# Side-chain replacements in a minibinder against a TIGR01244 family phosphatase

The target was a TIGR01244 family phosphatase from Gammaproteobacteria.

Target sequence: MPIYRLSETCAVASQIGPDDVAALAADGFTTIICNRPDGEDFRQPTASAIADECKAHNITFHNIPIGRSGLTMEMVENFRDAVTASSGLVLAYCNSGQRSSVLWQASGSP

Starting minibinder: SEIEDRHPRDFQGFARELRRRAQRAIRQGGGSRAIMEILVQLIREHPEVWRNMNERFLGQFAQLLRELNAEERRERARSAAQ

Folding the sequences together gives this model.
């Protein structure tokens, strides 16, 4: 699974599955942020399925979906807060990682 | 060039206006929050640009924001070194 680093602490990726979470935990990720609304693709894992697996591995999970209605200040602030609160590496994902990249840059996070 | 004469569609005009407003705010001492507020406001003014954005434009958009954030950091560093 390709991971694209935006900084020393934050990376983005395409859609992950529940089976990816154990390896992410082993690699030092302590926060995972979902930026993909449920239901964009028929076979898409739900945010709650990823969240359940994160809980099993002591990874903090945030669901901050970015849909067609655009970006809000609340999304940007919640994303920034999630990144700054993380004790370890942060992975944000959507379909391709590009929406997550936009949100990371918009939040001003390193 | 003839490319500059074509009126930008949704994305190119949006990107140009974002850059213009953000660079002004940076010169006036605005931080990353000012860039955030400008972006959110522009999306609110032009919701069709966001709804029609594809993966290629999202990548270009992320890169533009990366450049603006770098400009802001450089400007903040210059001001602090007064």
């Amino acid at each position: 699974m390709p991971i694209y680093r935006l900084s020393e602490t934050c990376a983005v990726a395409s859609q992950i599955g529940p089976d990816d979470v154990a390896a992410l935990a082993a690699d030092g990720f302590t926060t995972i942020i979902c930026n993909r609304p449920d239901g964009e693709d028929f076979r898409q894992p739900t945010a709650s399925a990823i969240a359940d697996e994160c809980k099993a591995h002591n990874i903090t999970f945030h669901n901050i979906p970015i849909g067609r209605s655009g970006l809000t200040m609340e999304m940007v602030e919640n994303f920034r807060d999630a990144v700054t609160a993380s004790s370890g590496l942060v992975l944000a994902y959507c379909n391709s990682g590009q929406r997550s990249s936009v949100l990371w840059q918009a939040s001003g996070s390193p | 060039s003839e490319i500059e004469d074509r009126h930008p569609r949704d994305f190119q005009g949006f990107a140009r206006e974002l850059r213009r407003r953000a660079q002004r705010a940076i010169r006036q001492g605005g931080g990353s929050r000012a860039i955030m507020e400008i972006l959110v406001q522009l999306i609110r003014e032009h919701p069709e640009v966001w709804r029609n954005m594809n993966e290629r434009f999202l990548g270009q958009f992320a890169q533009l924001l990366r450049e603006l954030n770098a400009e802001e950091r450089r400007e903040r560093a210059r001001s602090a070194a007064q």

All structures and changes in binding described here were computed predictions, and none was measured.

## Helix 4 beside target Ser96

The first round made E55D in binder helix 4, where Glu55 formed a hydrogen bond with target Ser96. Under this replacement, predicted affinity moved upward. Asp55 kept the bond, while binder Leu39 gained contact with target Leu71 and binder Leu58 with target Gln98. The shorter acid may have let the helices settle closer. This variant became the template, the best design so far and the basis for further replacements.

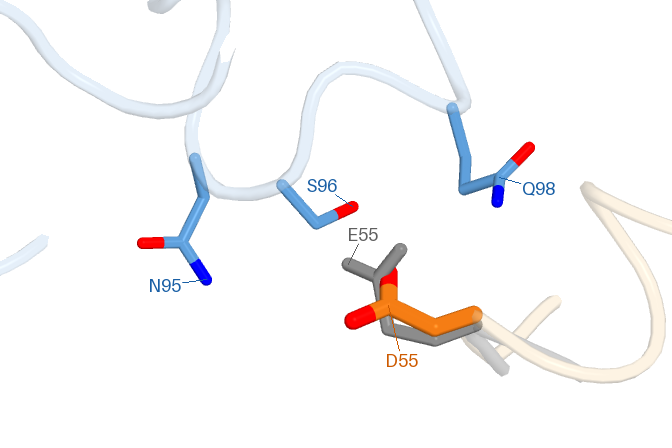
E55D beside target Asn95, Ser96 and Gln98, with the old side chain gray, the new one orange and target residues blue. Here and below, any dashes link polar atoms that lie close in one sampled model; some don't hold up in repeat predictions, and the text doesn't count them.

## The target loop and helix around Leu71 and Met73

Round 2 tried W50E in binder helix 3. Trp50 lay against target Ile66, Arg68 and Gly70 and hydrogen-bonded to the backbone of Gly67. The modelled interface afterward was plausibly far less stable, and the template was kept. The binder could not be placed reliably, but a glutamate would presumably supply neither the broad surface of the indole nor its hydrogen-bond donor.

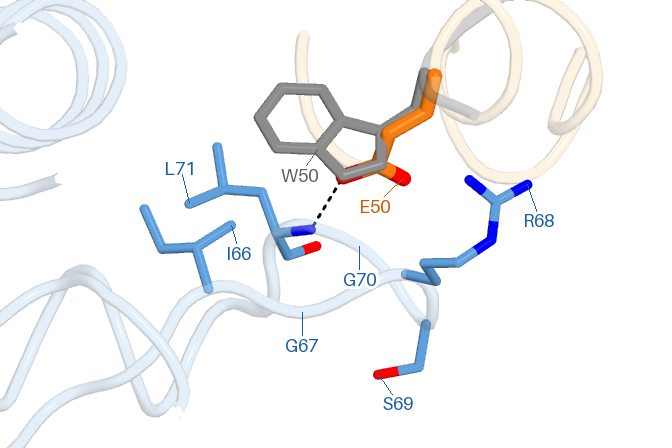
W50E with the target loop from Ile66 to Leu71.

Next came V40W in binder helix 2, where Val40 rested against target Thr72 and Met73. The prediction was that binding went sharply down, and the replacement was dropped. No trustworthy arrangement of the complex emerged. Tryptophan was probably too bulky for the space that valine occupied.

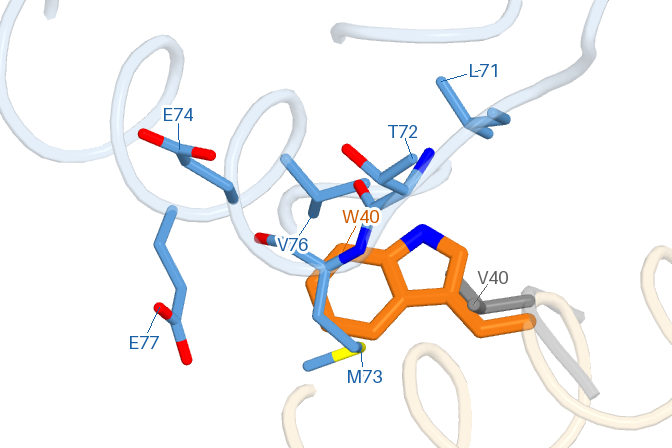
V40W laid onto the earlier design's pose, near target Leu71, Thr72, Met73 and Val76.

Round 4 combined M36F in helix 2 with R66P and N69L in helix 4. Binder Met36 touched target Met73, Val76 and Ser107. Binder Arg66 leaned on target Gln105, and binder Asn69 hydrogen-bonded to that glutamine's backbone and side chain and to target Ser109. The variant was predicted to engage the target much less strongly than the template did, and its placement was too uncertain to read contacts from. Phenylalanine could crowd the site, proline could disrupt the helix, and leucine cannot make the asparagine's bonds, but their effects were not separated.

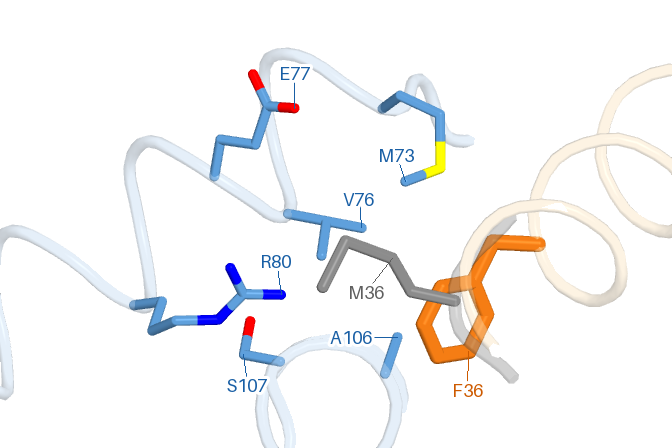
M36F among target Met73, Val76, Ala106 and Ser107.

Round 5 brought together M36I, A62S and R66T. Binder Met36 and Arg66 had the contacts just described, and Ala62 in helix 4 sat against target Ser101 and Val102. By the prediction, this set probably left the binder holding far less tightly, and it was set aside. Ile36 traded target Ser107 for Ala106, Ser62 kept only target Val102, and Thr66 hydrogen-bonded to target Gln105. Binder Trp50 also lost target Arg68. Branching near the helical backbone or a hydroxyl in a close-fitting spot may have been costly, though no single replacement could be blamed.

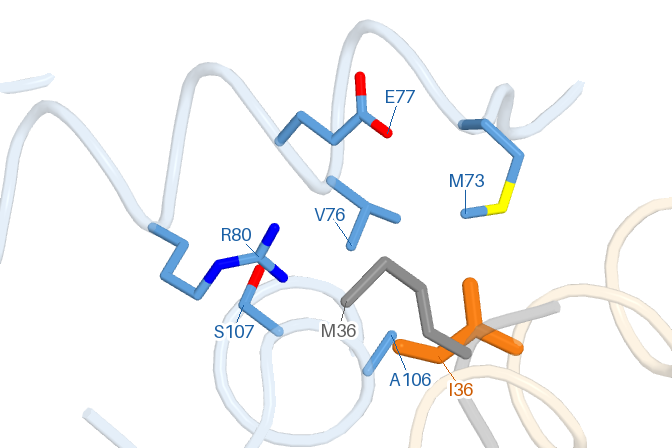
M36I with target Met73, Val76, Ala106 and Ser107.

## Helix 4 against target Val102 and Gln105

Round 6 made F61L in binder helix 4, where Phe61 contacted target Val102. The effect on computed binding was strongly positive. Leu61 still met Val102, while binder Arg51 and Met53 gained backbone hydrogen bonds with target Arg68, and Met53 also settled against that residue. A smaller hydrophobic side chain may have let the binder seat better against the target loop. F61L joined E55D in the template.

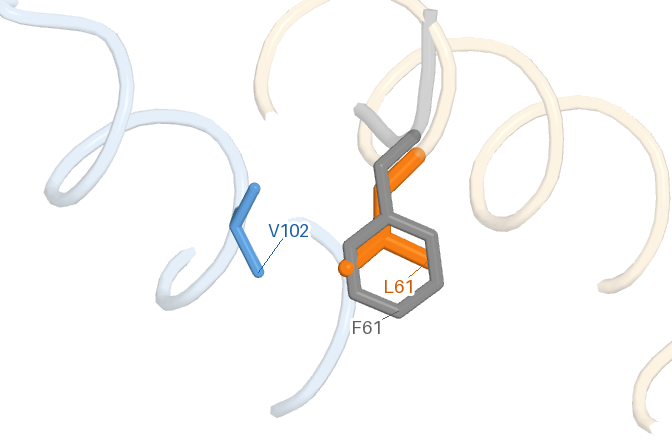
F61L next to target Val102.

In round 7, R66A shortened the binder arginine that lay along target Gln105. Predicted affinity hardly moved under this replacement, so the template stayed. Ala66 only grazed Gln105, which suggested that the arginine's contact had contributed little.

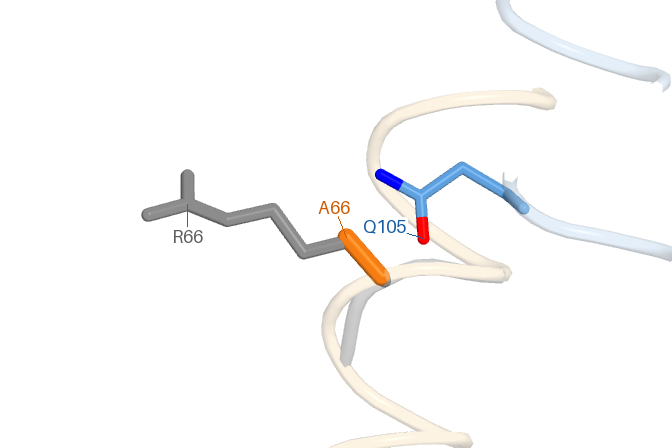
R66A next to target Gln105.

## Helix 1 and the margins of the interface

Round 8 tested P8Q in binder helix 1, where Pro8 had no persistent contact with the target. The modelled interface was plausibly as stable as before, and the template was unchanged. Gln8 made no lasting contact either. Elsewhere, binder Met53 lost its contacts with target Arg68 and Arg99 while binder Arg51 came to lie against Arg68, apparently at no net cost.

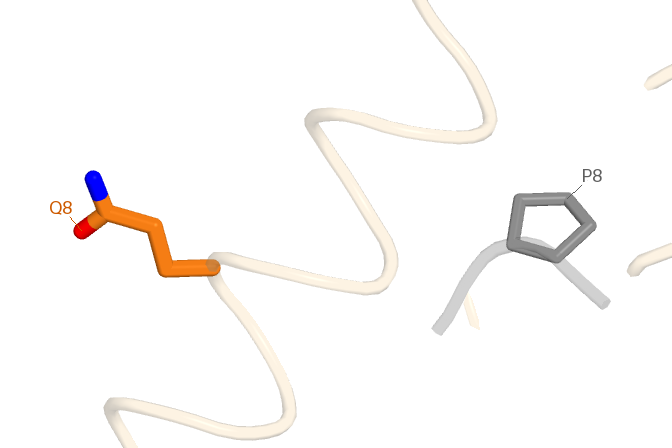
P8Q with the old binder laid onto the new pose and no target residue near enough to draw.

Round 9 made R51Q in binder helix 3, where Arg51 had a backbone hydrogen bond with target Arg68. The computed call was that binding stayed flat, and the replacement was not kept. Gln51 made the same bond, as one would expect of an interaction that did not need the binder's side chain.

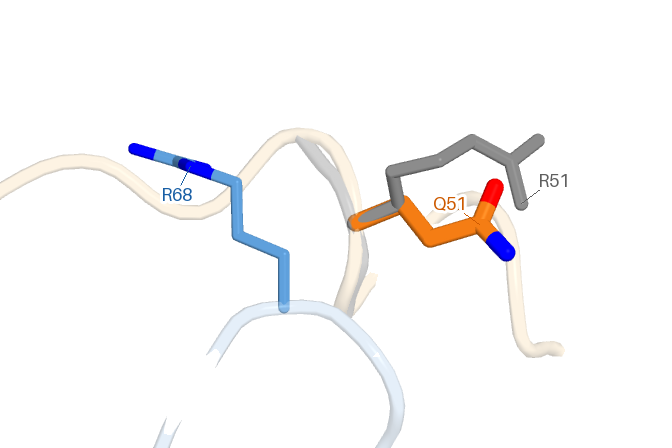
R51Q beside target Arg68.

G59A, in round 10, added a methyl group where Gly59 of binder helix 4 just brushed target Gln98. This variant was predicted to engage the target about as strongly as the template did and was not carried forward. Ala59 was equally marginal, probably too far out to bury useful surface.

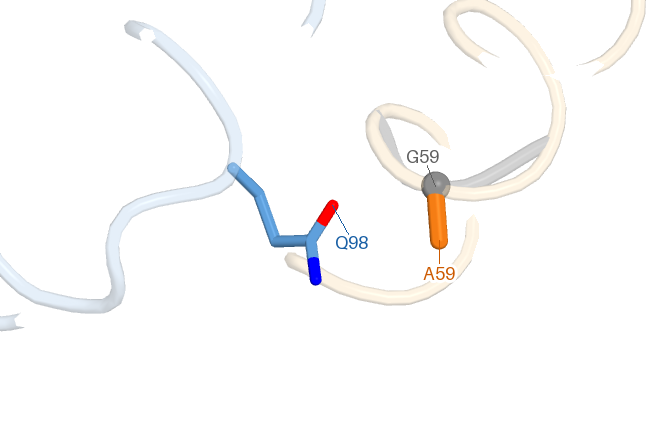
G59A near target Gln98.

## Helices 2 and 3 along the target loop

Round 11 combined W50S, R51D and R66D. Binder Trp50 covered target Arg68 and Gly70 and bonded to the Gly67 backbone. Binder Arg51 had its backbone bond with target Arg68, and binder Arg66 touched target Gln105. In the prediction, these replacements probably left the binder attached much less tightly, so the template stood.

Ser50 scarcely reached target Arg68, Asp51 had no steady partner, and Asp66 touched and hydrogen-bonded to target Gln105. Binder Met53 also let go of target Arg68, and binder Met36 of target Ser107. Loss of the indole would fit the W50E result, although this round did not isolate it.

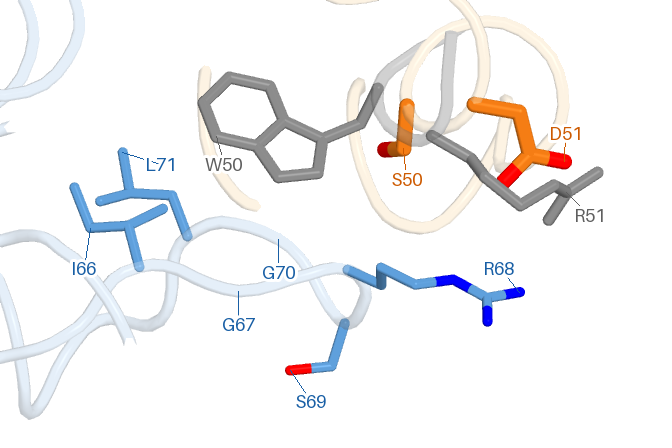
W50S and R51D along target Ile66 to Leu71, including Arg68.

Round 12 tried V40I, with binder Val40 now nestled against target Leu71, Thr72 and Met73. The predicted effect on binding was neutral, and valine stayed. Ile40 kept the same partners, but binder Met36, Asp55 and Leu65 lost touch with target Ser107, Gln98 and Ala106, respectively. The site seemed to absorb an extra carbon through small adjustments.

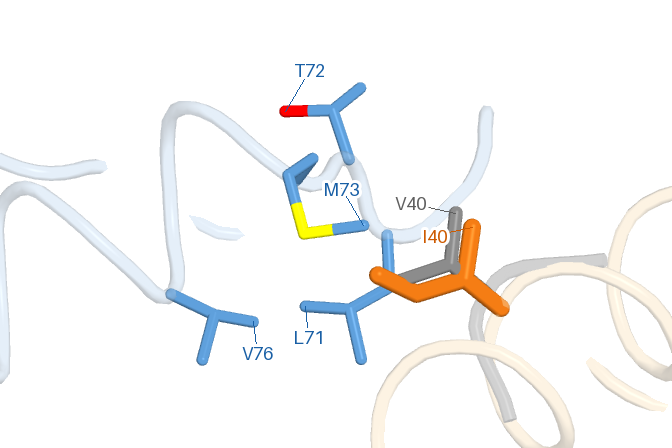
V40I against target Leu71, Thr72, Met73 and Val76.

Round 13 made V40M, I43E and R66H together. Binder Val40 met target Leu71 through Met73, its helix 2 neighbour Ile43 also touched Leu71, and binder Arg66 lay on target Gln105. Under these replacements, expected affinity moved steeply downward, and none was kept.

Met40 lost target Met73, Glu43 contacted target Gly70 and Leu71 and bonded to the latter's backbone, and His66 stayed on target Gln105. Binder Trp50 gained target Leu71, but binder Met36, Glu37 and Leu39 lost target Ser107, Met73 and Leu71, respectively. A longer side chain and a new charge may together have unsettled the hydrophobic face of helix 2.

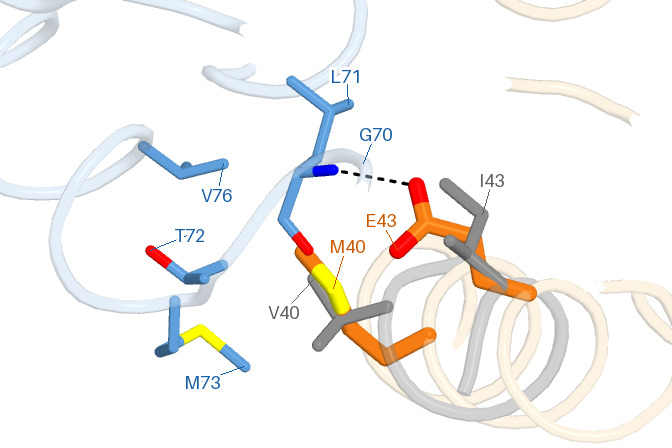
V40M and I43E with target Gly70, Leu71, Thr72 and Met73.

## Across the target's helical surface

Round 14 introduced L58Y in binder helix 4, where Leu58 lay among target Gln98, Arg99 and Val102. The computed interface was plausibly about as stable as before, so leucine remained. Tyr58 gave up Val102. Binder Asp55 gained a hydrogen bond to target Asn95 and closer contact with Ser96, and binder Ile43 reached target Gly70. Meanwhile binder Met53 lost target Arg68 and binder Met36 lost target Ser107, so gains and losses may have cancelled.

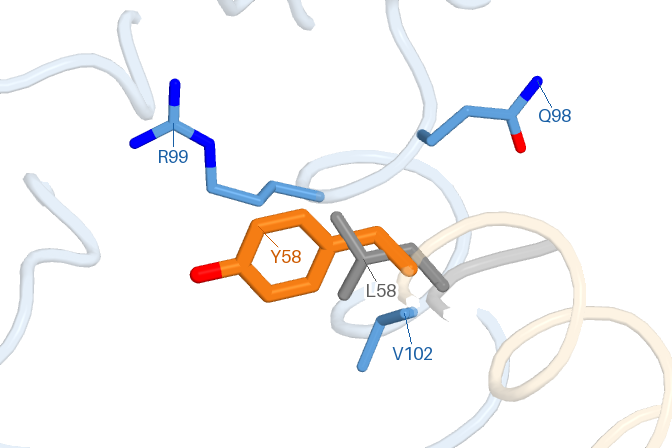
L58Y among target Gln98, Arg99 and Val102.

Round 15 combined P8Q, M36A and R66A. In the binder, Pro8 had no regular target partner, Met36 touched target Met73, Val76 and Ser107, and Arg66 met target Gln105. The call was that predicted binding went up, and all three entered the template.

Ala36 retained target Met73 and Val76, Gln8 remained unengaged, and Ala66 only skimmed target Gln105. Binder Met53 lost target Arg68 and Arg99, while binder Arg51 lay against Arg68 despite their like charges. These contacts did not explain the gain. P8Q and R66A had each been neutral alone, which hinted at a benefit from a smaller residue 36, but M36A was never tested alone and the combination may have mattered.

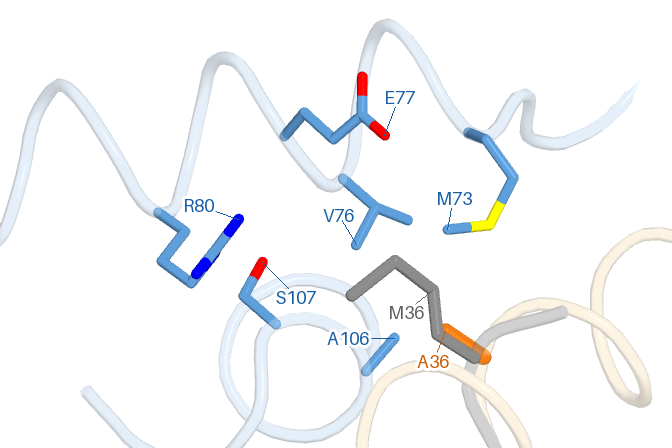
M36A facing target Met73, Val76, Ala106 and Ser107.

Round 16 made G59S at the binder glycine on the fringe of target Gln98. The modelled variant engaged the target about as strongly as the template did and was not adopted. Ser59 remained at the edge of contact, although binder Asp55 now touched Gln98. As with alanine, a small side chain seemed to add little here.

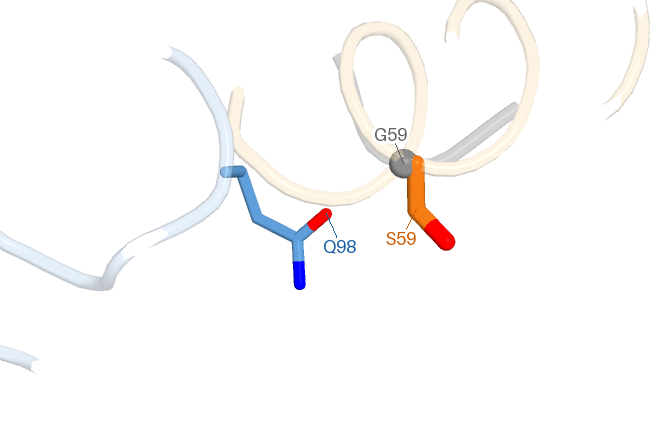
G59S near target Gln98.

Round 17 tested L65F in binder helix 4, where Leu65 rested on target Val102 and Gln105. By the prediction, this probably left the binder holding just as tightly, and leucine was retained. Phe65 kept Gln105 and exchanged Val102 for target Ala106. Binder Ala36 also reached Ala106, while binder Ile43 lost target Leu71. The ring appeared to redistribute contacts without improving the fit.

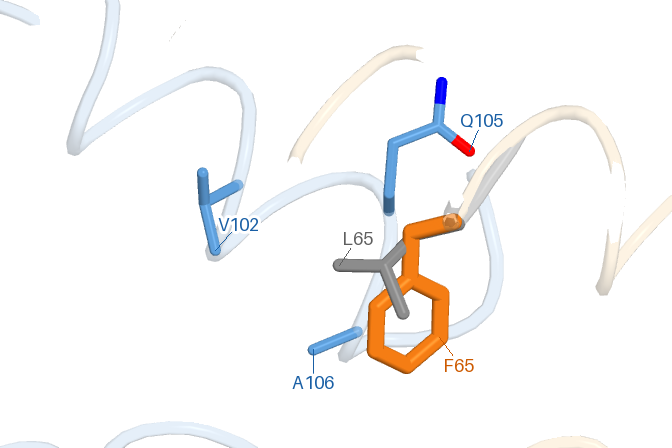
L65F with target Val102, Gln105 and Ala106.

## The interface as a whole

The best design was the round 15 template, carrying P8Q, M36A, E55D, F61L and R66A. Its predicted binding was far better than that of the start, and its interface was modelled with confidence.

Final sequence: SEIEDRHQRDFQGFARELRRRAQRAIRQGGGSRAIAEILVQLIREHPEVWRNMNDRFLGQLAQLLAELNAEERRERARSAAQ

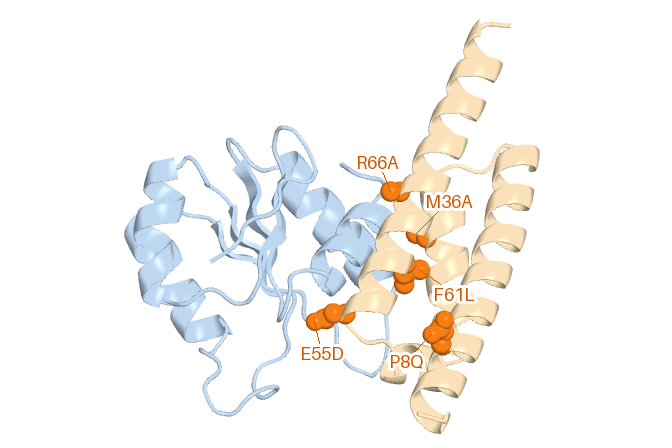
The whole final complex, with the target pale blue, the binder pale orange and side chains that differ from the start as orange spheres.

Against the target's loop, the predictions favored tryptophan at binder position 50, covering target Ile66, Arg68 and Gly70 and bonding to the Gly67 backbone. Along target Leu71 to Val76, they favored a compact hydrophobic face on helix 2: valine or isoleucine at 40, supported by Leu39 and Ile43, with alanine at 36 in the best combination. Binder Arg33 added a salt bridge to target Glu77, though its worth was untested.

On binder helix 4, they preferred aspartate to glutamate at 55, beside target Ser96, and leucine to phenylalanine at 61, against target Val102. Positions 58 and 65 accepted leucine or the aromatic residue tried. The best design also kept the small Ala62 and the hydrogen bonds from Asn69 to target Gln105 and Ser109. Single replacements at binder positions 8, 51, 59 and 66 mattered little.

The predictions argued most clearly against replacing Trp50 with an acid or putting a bulky ring at 40. With less certainty, because these came only in combinations, they also disfavored phenylalanine or isoleucine at 36, a charge at 43, serine at 62, proline within helix 4 and loss of the polar side chain at 69.